Mutating a minibinder against the chaperone NapD

NapD target sequence: MSLNEVHISSLIVHCAPEHLATIKSQIEEIDNAEIYGESPEGKIVVVMETENQGFITDNIEVINNLPNVLSTVLVYHQIETELDENESQNKNTGTQHSQTEGEV

Starting minibinder sequence: SPDVKRLIELRRELKRVRGDEEASIKIMKEVADVFGRVLKDENERLIASFYRQYVEEGKGDIEKLPKLFLVPLNHYLKRELN

A model of the two together, with the target as the first chain:
């Protein structure tokens, strides 16, 4: 069982344009998922905040199994506590192994 | 690359100003402008464009939107620095 984490992920769901309205309605019923927009060509941007990676996988499976969904692509995923780990080099990997970490 | 250096600065600034709505919006708009120049992947570009649209329309939760921008920033910069 994972700890209380927040996973932030962004998906692109693709379908033929005539199915957009129905598929958007179905995605809106998924807990922790929010639609950020869609293109006329049938791509829907979905953002999820979930308690663990398993919920991400479960939601993707649900979306993939909706009628007329052609594909889903997980484009981004990061744990919320890791968002700040690339701060100043002089405090982190300058002396640690990940050495690059947000240095540049 | 000047765009990479600018994104590093913008990422740092976005983290530093957390909670300041006006400052965060200004930074997120600039990040989106740079993403419009540097992102090549169609799906990444689409996500960035809708995040930008949310900022411009004032729709997003000010606590959530900066986190949403940090994710592609981290992903892009990790890729460029590696």
């Amino acid at each position: 069982m994972s700890l209380n984490e927040v996973h932030i992920s962004s998906l692109i769901v693709h379908c033929a344009p005539e199915h957009l309205a129905t598929i958007k309605s179905q995605i809106e019923e998924i807990d922790n998922a929010e639609i950020y927009g869609e293109s006329p060509e049938g791509k829907i941007v979905v953002v999820m905040e979930t308690e663990n990676q398993g919920f991400i996988t479960d939601n993707i499976e649900v979306i993939n199994n909706l009628p007329n969904v052609l594909s889903t692509v997980l484009v981004y995923h990061q744990i919320e506590t890791e968002l700040d780990e690339n701060e100043s080099q002089n405090k982190n990997t300058g002396t640690q192994h990940s050495q690059t970490e947000g240095e540049v | 690359s000047p765009d990479v250096k600018r994104l590093i600065e913008l990422r740092r600034e976005l983290k530093r100003v957390r909670g300041d709505e006006e400052a965060s919006i200004k930074i997120m708009k600039e990040v989106a402008d740079v993403f419009g120049r540097v992102l090549k992947d169609e799906n990444e570009r689409l996500i960035a464009s809708f995040y930008r649209q949310y900022v411009e329309e004032g729709k997003g939760d000010i606590e959530k939107l900066p986190k949403l921008f940090l994710v592609p920033l981290n992903h892009y910069l990790k890729r460029e620095l590696n």

The 82-residue binder lays its third and fourth helices across the strands of NapD. There the target offers a largely nonpolar surface, including Ile8, Ile12, Tyr36, Val45, Val47, Val75 and Tyr76, along with polar Ser10 and charged Glu34, Lys43 and Glu49. The site continues into the target's stretch from Gln78 to Asn86. All structures and binding outcomes described here come from computational prediction, not from measurement. Every mutation is in the binder, and each mutant is built on and compared with the current lead, initially the starting design.

What does R11L do in the first helix? Predicted binding is much weaker. The binder's Arg11 only grazes target Asn86, and leucine finds no steady partner. A hydrogen bond from binder Asn43 to target Lys43 disappears elsewhere, but the contacts at position 11 do not explain so large an effect.

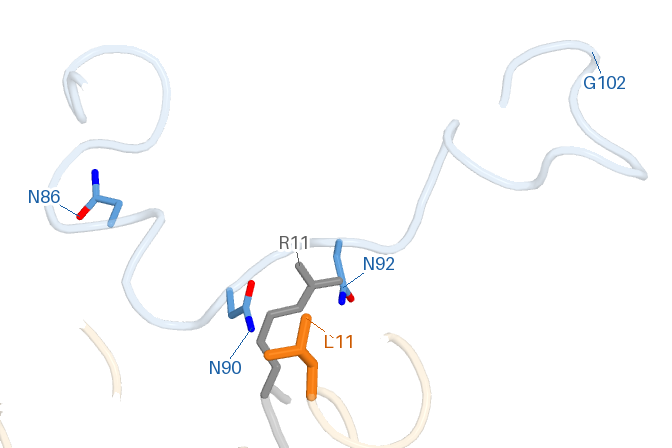
R11L, with the old side chain in gray, the new one in orange, and target Asn86, Asn90, Asn92 and Gly102 in blue. Dashes in these pictures mark polar contacts in a single prediction; the text follows the consensus of the predictions, so the two can differ.

How does K67S, in the fourth helix, fare? The modelled interaction is essentially unchanged, and the mutation is not kept. The lysine lies against target Ile8, Glu80 and Leu83 and forms a salt bridge with that glutamate, whereas serine hardly reaches them. The bridge from binder Arg18 to target Asp84 also goes, suggesting that neither charge pair is essential.

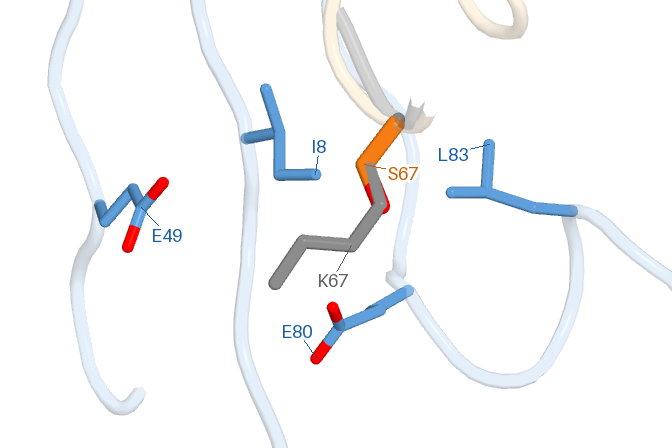
K67S beside target Ile8, Glu49, Glu80 and Leu83.

What happens when R18K, in a loop, accompanies I47E, in the third helix? The pair is disfavored by the calculation. The new lysine loses arginine's salt bridge to target Asp84. Binder Ile47 sits among target Ile12, Val45, Val75 and Tyr76; glutamate gives up Ile12 and hydrogen-bonds to target Ser10. Placing a charge in these nonpolar surroundings probably carries a cost, although this mutant cannot separate the two changes.

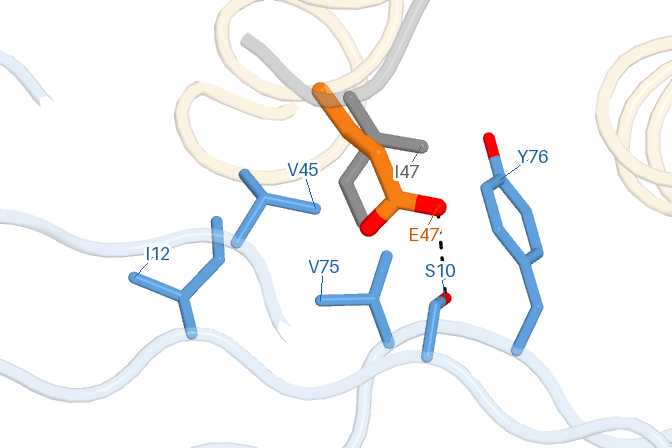
I47E among target Ser10, Ile12, Val45, Val75 and Tyr76.

And I47N on its own? The predicted effect is strongly negative. Asparagine also hydrogen-bonds to target Ser10, but of isoleucine's packing partners it retains only Tyr76, and the binder shifts on the target. A new hydrogen bond seems a poor exchange for filling this hydrophobic patch.

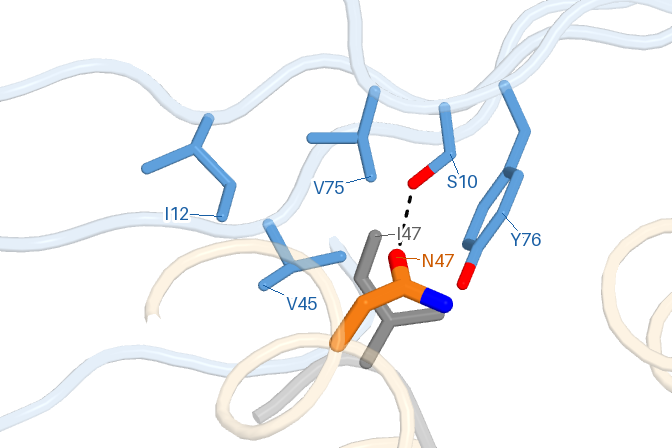
I47N with target Ser10, Ile12, Val45, Val75 and Tyr76.

What follows from L70S in the fourth helix? The modelled interaction gets much weaker. Leucine rests against target Leu83, while serine merely brushes target Gln78. The binder moves, and its Lys15 loses a hydrogen bond to the backbone of target Leu83. The contact between the leucines may help hold this end of the interface in place.

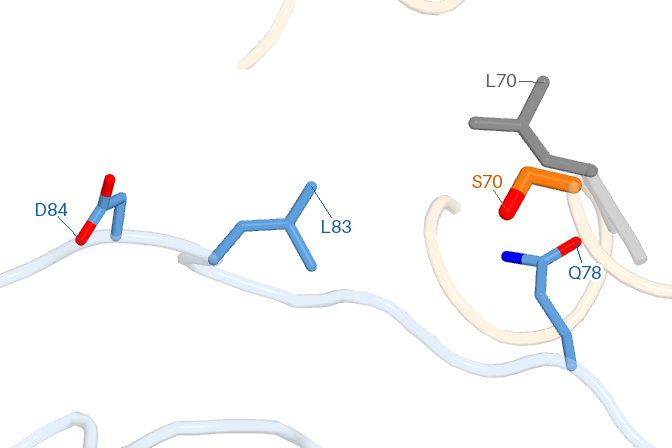
L70S near target Gln78, Leu83 and Asp84.

Does L65I, in the same helix, make a difference? Yes, predicted binding is weaker. Both isomers make only glancing contact with target Tyr36, so direct packing offers little explanation. Binder Phe50 does lose its own contact with that tyrosine, perhaps because a side chain branched closer to the backbone alters how the binder's helices sit.

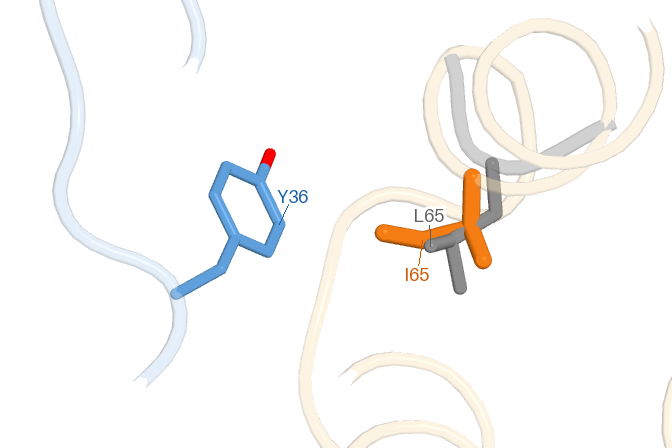
L65I next to target Tyr36.

How do E42Q and E44R act together in the third helix? Predicted binding stays about level, so the starting design remains the current lead. Glutamine gives up the salt bridge to target Lys43. Arginine keeps position 44 against target Tyr76 and also reaches target Val75, while binder Asn74 gains a hydrogen bond to the backbone of target Leu83. These changes may cancel, or each may matter little.

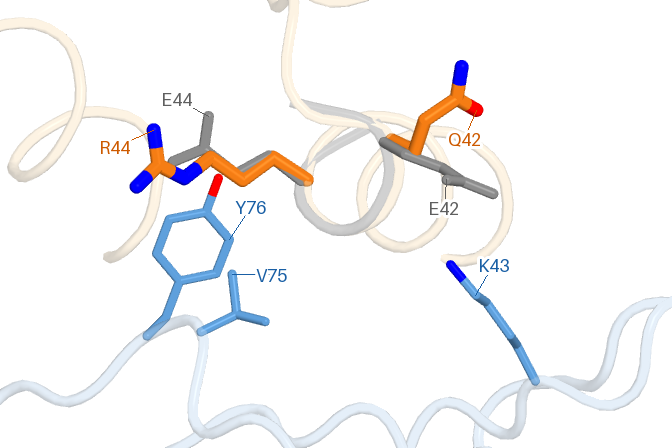
E42Q and E44R with target Lys43, Val75 and Tyr76.

What about L70F with H75S, both in the fourth helix? The predicted effect is negative. Phenylalanine still meets target Leu83, and serine, like histidine before it, touches target Tyr76. Contacts rearrange along the third helix, where binder Leu46 trades target Val45 for Ile12. Keeping the same partners apparently does not ensure the same fit, though neither mutation can be blamed individually.

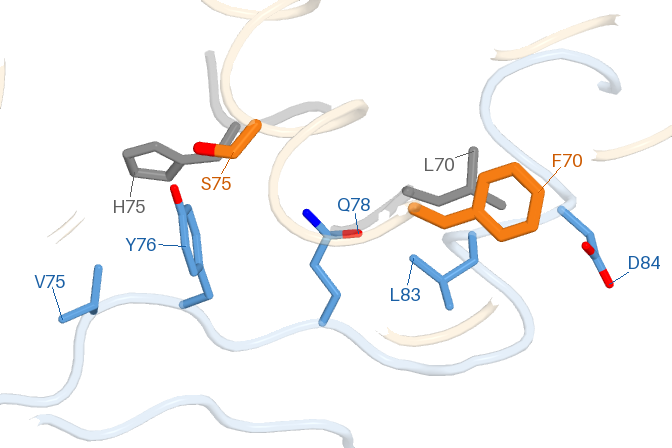
L70F and H75S beside target Val75, Tyr76, Gln78, Leu83 and Asp84.

What does P72A do in the fourth helix? Predicted binding is stronger, and this mutant becomes the current lead. Alanine lies against target Tyr76, as proline does. Elsewhere, binder Lys67 gains a salt bridge to target Glu49, and binder Tyr51 loses touch with target Val47. That bridge also appears in disfavored mutants, so a likelier explanation is the backbone: proline lacks the amide hydrogen needed for a helical hydrogen bond, whereas alanine suits a helix well.

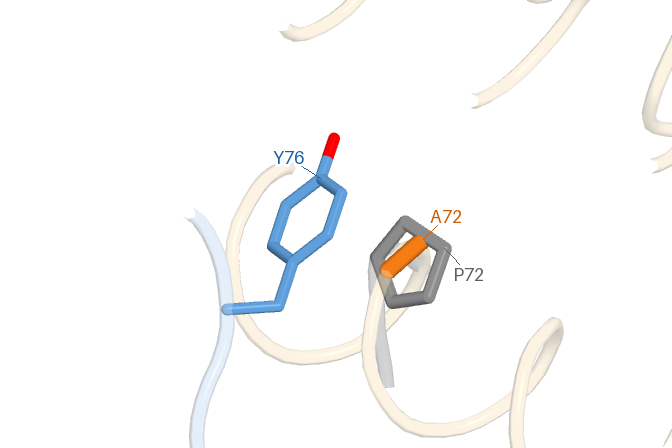
P72A against target Tyr76.

With Ala72 now in the binder, how does the pair V71H and A72W fare? It is strongly disfavored by the calculation. Valine fits among target Ile8, Tyr76 and Gln78; histidine keeps only Gln78 of these and hydrogen-bonds to target Glu80. Tryptophan preserves alanine's contact with target Tyr76 and adds a hydrogen bond to it. The binder is displaced, however, suggesting that the larger rings together do not fit the original arrangement.

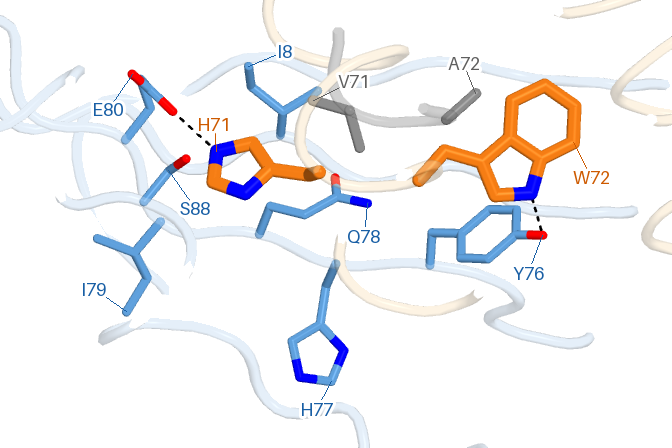
V71H and A72W with target residues including Ile8, Tyr76, Gln78 and Glu80.

What comes of combining I47V and L65A? Predicted binding is much weaker. Valine retains isoleucine's target partners, Ile12, Val45, Val75 and Tyr76, while alanine loses leucine's faint contact with target Tyr36. Binder Tyr54 also loses its hydrogen bond to the backbone of target Ile35. Both mutations remove nonpolar bulk, so looser packing at the interface or within the binder is plausible.

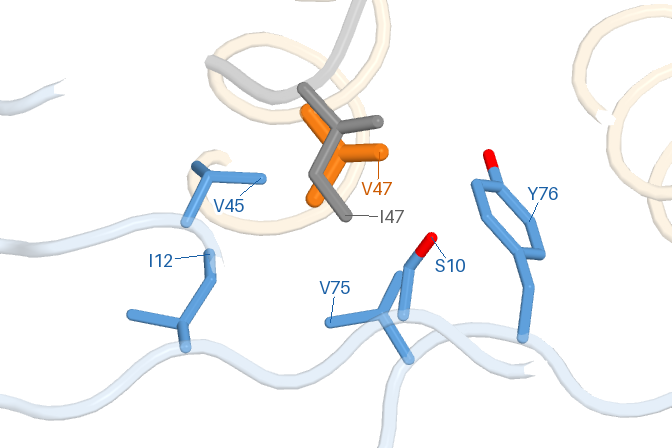
I47V among target Ser10, Ile12, Val45, Val75 and Tyr76.

How does N43F, in the third helix, do alongside L77Y, in the fourth? The modelled interaction gets far weaker. In the current lead, Asn43 touches target Ile12 and hydrogen-bonds to target Lys43, while the binder's Leu77 has no stable contact with NapD. The mutant cannot be placed reliably on the target, leaving its new contacts and the responsible mutation unknown.

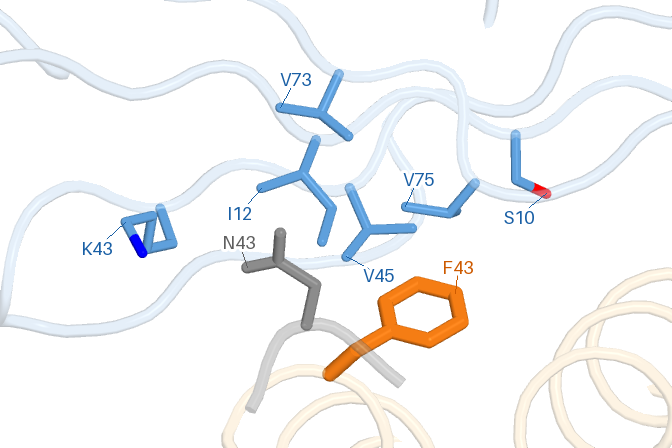
N43F with target Ser10, Ile12, Lys43, Val45, Val73 and Val75.

What is the effect of L46K in the third helix? The calculation disfavors it. Leucine covers target Ser39, Lys43 and Val45, whereas lysine touches target Ile12 and Lys43. The hydrogen bond from binder Asn43 to target Lys43 is also lost. Reduced nonpolar packing and the approach of like charges could both contribute.

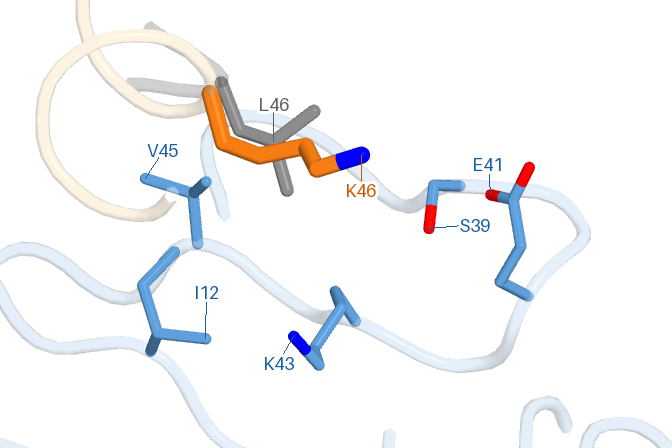
L46K near target Ile12, Ser39, Glu41, Lys43 and Val45.

Where do L68I and L70W take the design? Toward much weaker predicted binding. In the fourth helix, isoleucine keeps position 68 against target Tyr36 and Val47, but tryptophan at position 70 meets target Glu80 instead of Leu83. Binder Lys67 loses its salt bridge to that glutamate. The departure from target Leu83 recalls L70S, although the altered branching at position 68 may matter too.

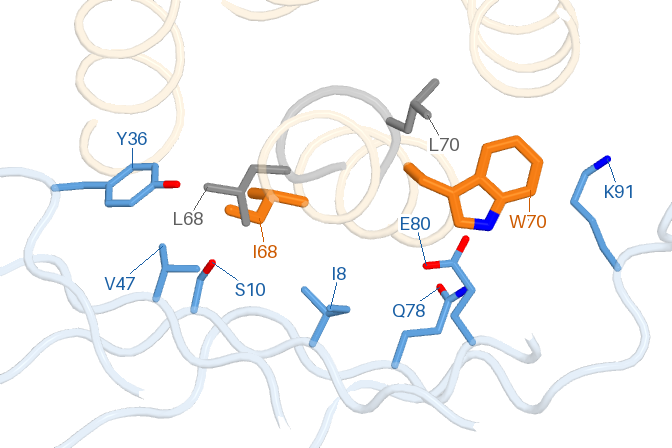
L68I and L70W with target residues including Ile8, Tyr36, Val47 and Glu80.

What happens with I47F and V71N together? The predicted effect is strongly negative. Phenylalanine keeps isoleucine's partners and additionally reaches target Ser10 and Leu11. Asparagine stays against target Gln78 but exchanges valine's packing with target Ile8 and Tyr76 for a hydrogen bond to the backbone of that isoleucine. The ring may crowd its site, the amide may suit a nonpolar position poorly, or both.

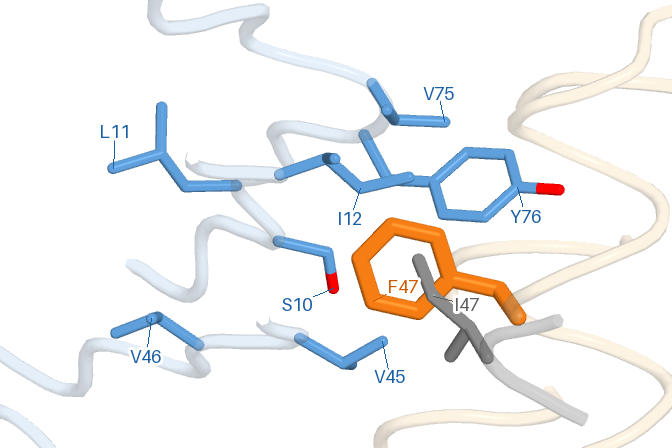
I47F with target residues including Ser10, Leu11, Ile12, Val45, Val75 and Tyr76.

How does V71P alone compare with the current lead? Its modelled interaction is much weaker. Proline touches target Ile8, Tyr76 and Gln78, just as valine does, yet distant links break, including those from binder Arg18 to target Asp84 and binder Asn43 to target Lys43. Taken with P72A, this suggests that proline disturbs this part of the fourth helix.

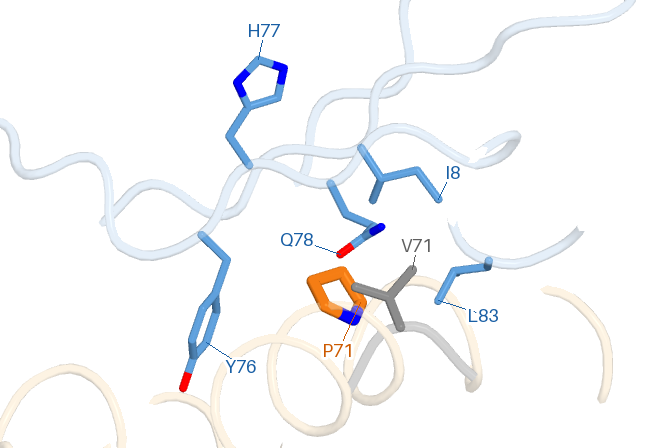
V71P beside target Ile8, Tyr76, His77, Gln78 and Leu83.

What do E44M and F50Q do in the third helix? The modelled interaction gets stronger, and both join P72A in the current lead. Methionine touches target Val75 as well as glutamate's partner, Tyr76. Glutamine gives up phenylalanine's packing with target Tyr36 and Glu38, stays against target Gly37 and Val45, and hydrogen-bonds to the target backbone at Glu38. Binder Asp61 and Lys64 now engage target Tyr36, while binder Glu42 loses its salt bridge. A nonpolar chain on a nonpolar patch and an amide beside accessible backbone both make chemical sense, but neither is tested alone.

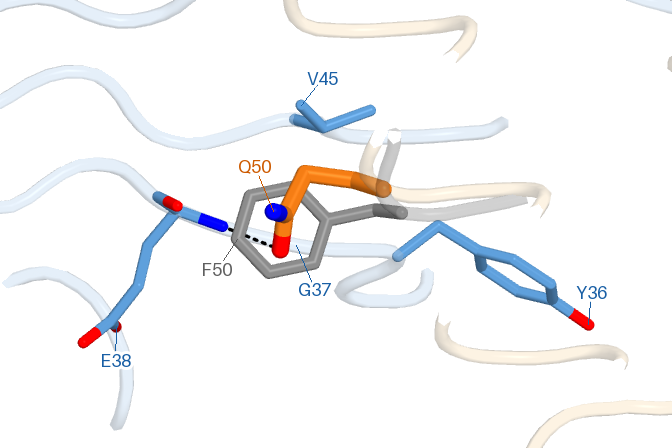
F50Q with target Tyr36, Gly37, Glu38 and Val45.

How does this lead respond to R11K in the first helix? Predicted binding becomes far weaker. The arginine has no steady target contact, and with lysine the calculation finds no dependable arrangement of the complex. Interface contacts do not explain this. Since leucine is also disfavored here, arginine may have a structural role that positive charge alone cannot fill.

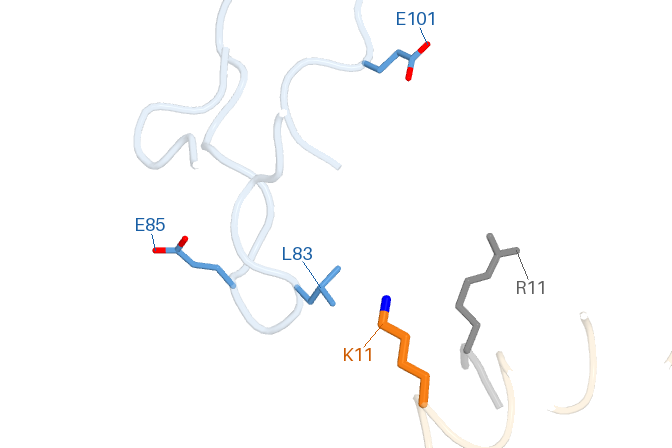
R11K shown with target Leu83, Glu85 and Glu101.

What results from R12M, in the first helix, together with M44I? The pair is heavily disfavored by the calculation. Binder Arg12 makes no lasting contact with NapD, while binder Met44 lies across target Val75 and Tyr76. The mutant's placement is too uncertain to assign new contacts, so the cost could come from either position.

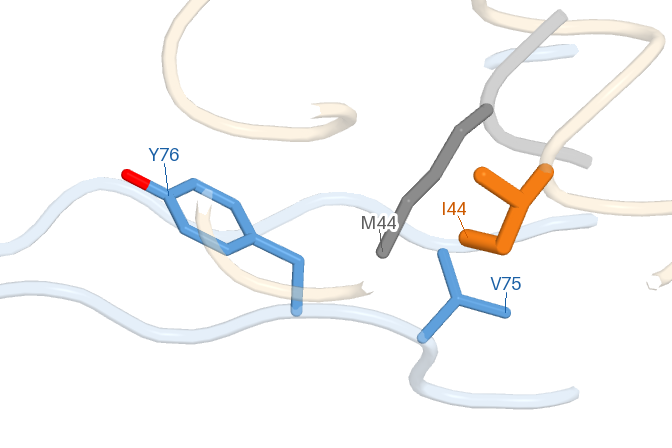
M44I beside target Val75 and Tyr76.

The best design overall carries E44M, F50Q and P72A. Its predicted binding is much stronger than that of the starting design, and its interface is modelled with confidence.

Final minibinder sequence: SPDVKRLIELRRELKRVRGDEEASIKIMKEVADVFGRVLKDENMRLIASQYRQYVEEGKGDIEKLPKLFLVALNHYLKRELN

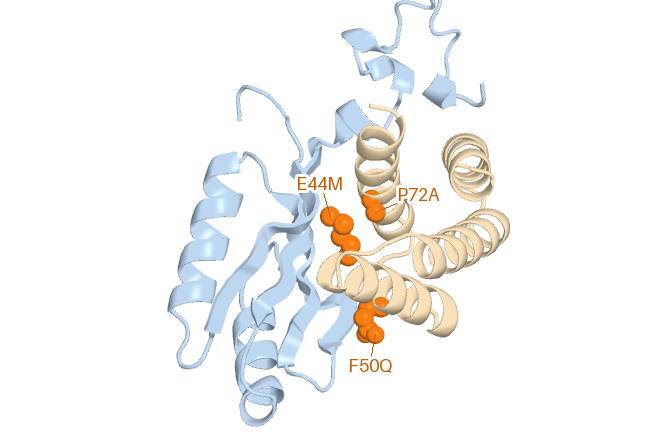
The final complex, with NapD in pale blue, the binder in pale orange, and the side chains from E44M, F50Q and P72A as orange spheres.

Against NapD, the predictions favor closely fitted nonpolar side chains on two helices. In the third helix, binder Ile47 fills the patch formed by target Ile12, Val45, Val75 and Tyr76, with binder Leu46 alongside. In the fourth, binder Val71 meets target Ile8 and Tyr76, binder Leu70 meets target Leu83, and the leucines at binder positions 65 and 68 lie against target Tyr36. Alanine is preferred to proline at binder position 72.

Around this core, the favored design pairs a flexible, nonpolar Met44 with a Gln50 that hydrogen-bonds to the target backbone. It also retains hydrogen bonds from its Lys15, Asn43, Tyr51, Tyr54 and Asn74, none of which is mutated alone, while the salt bridges from its Glu42 and Lys67 appear more dispensable. The predictions argue against polar replacements at binder positions 46, 47 and 70, proline at 71 or 72, and replacing binder Arg11. They also counsel caution in resizing the core side chains, even when a substitute offers an extra contact or hydrogen bond.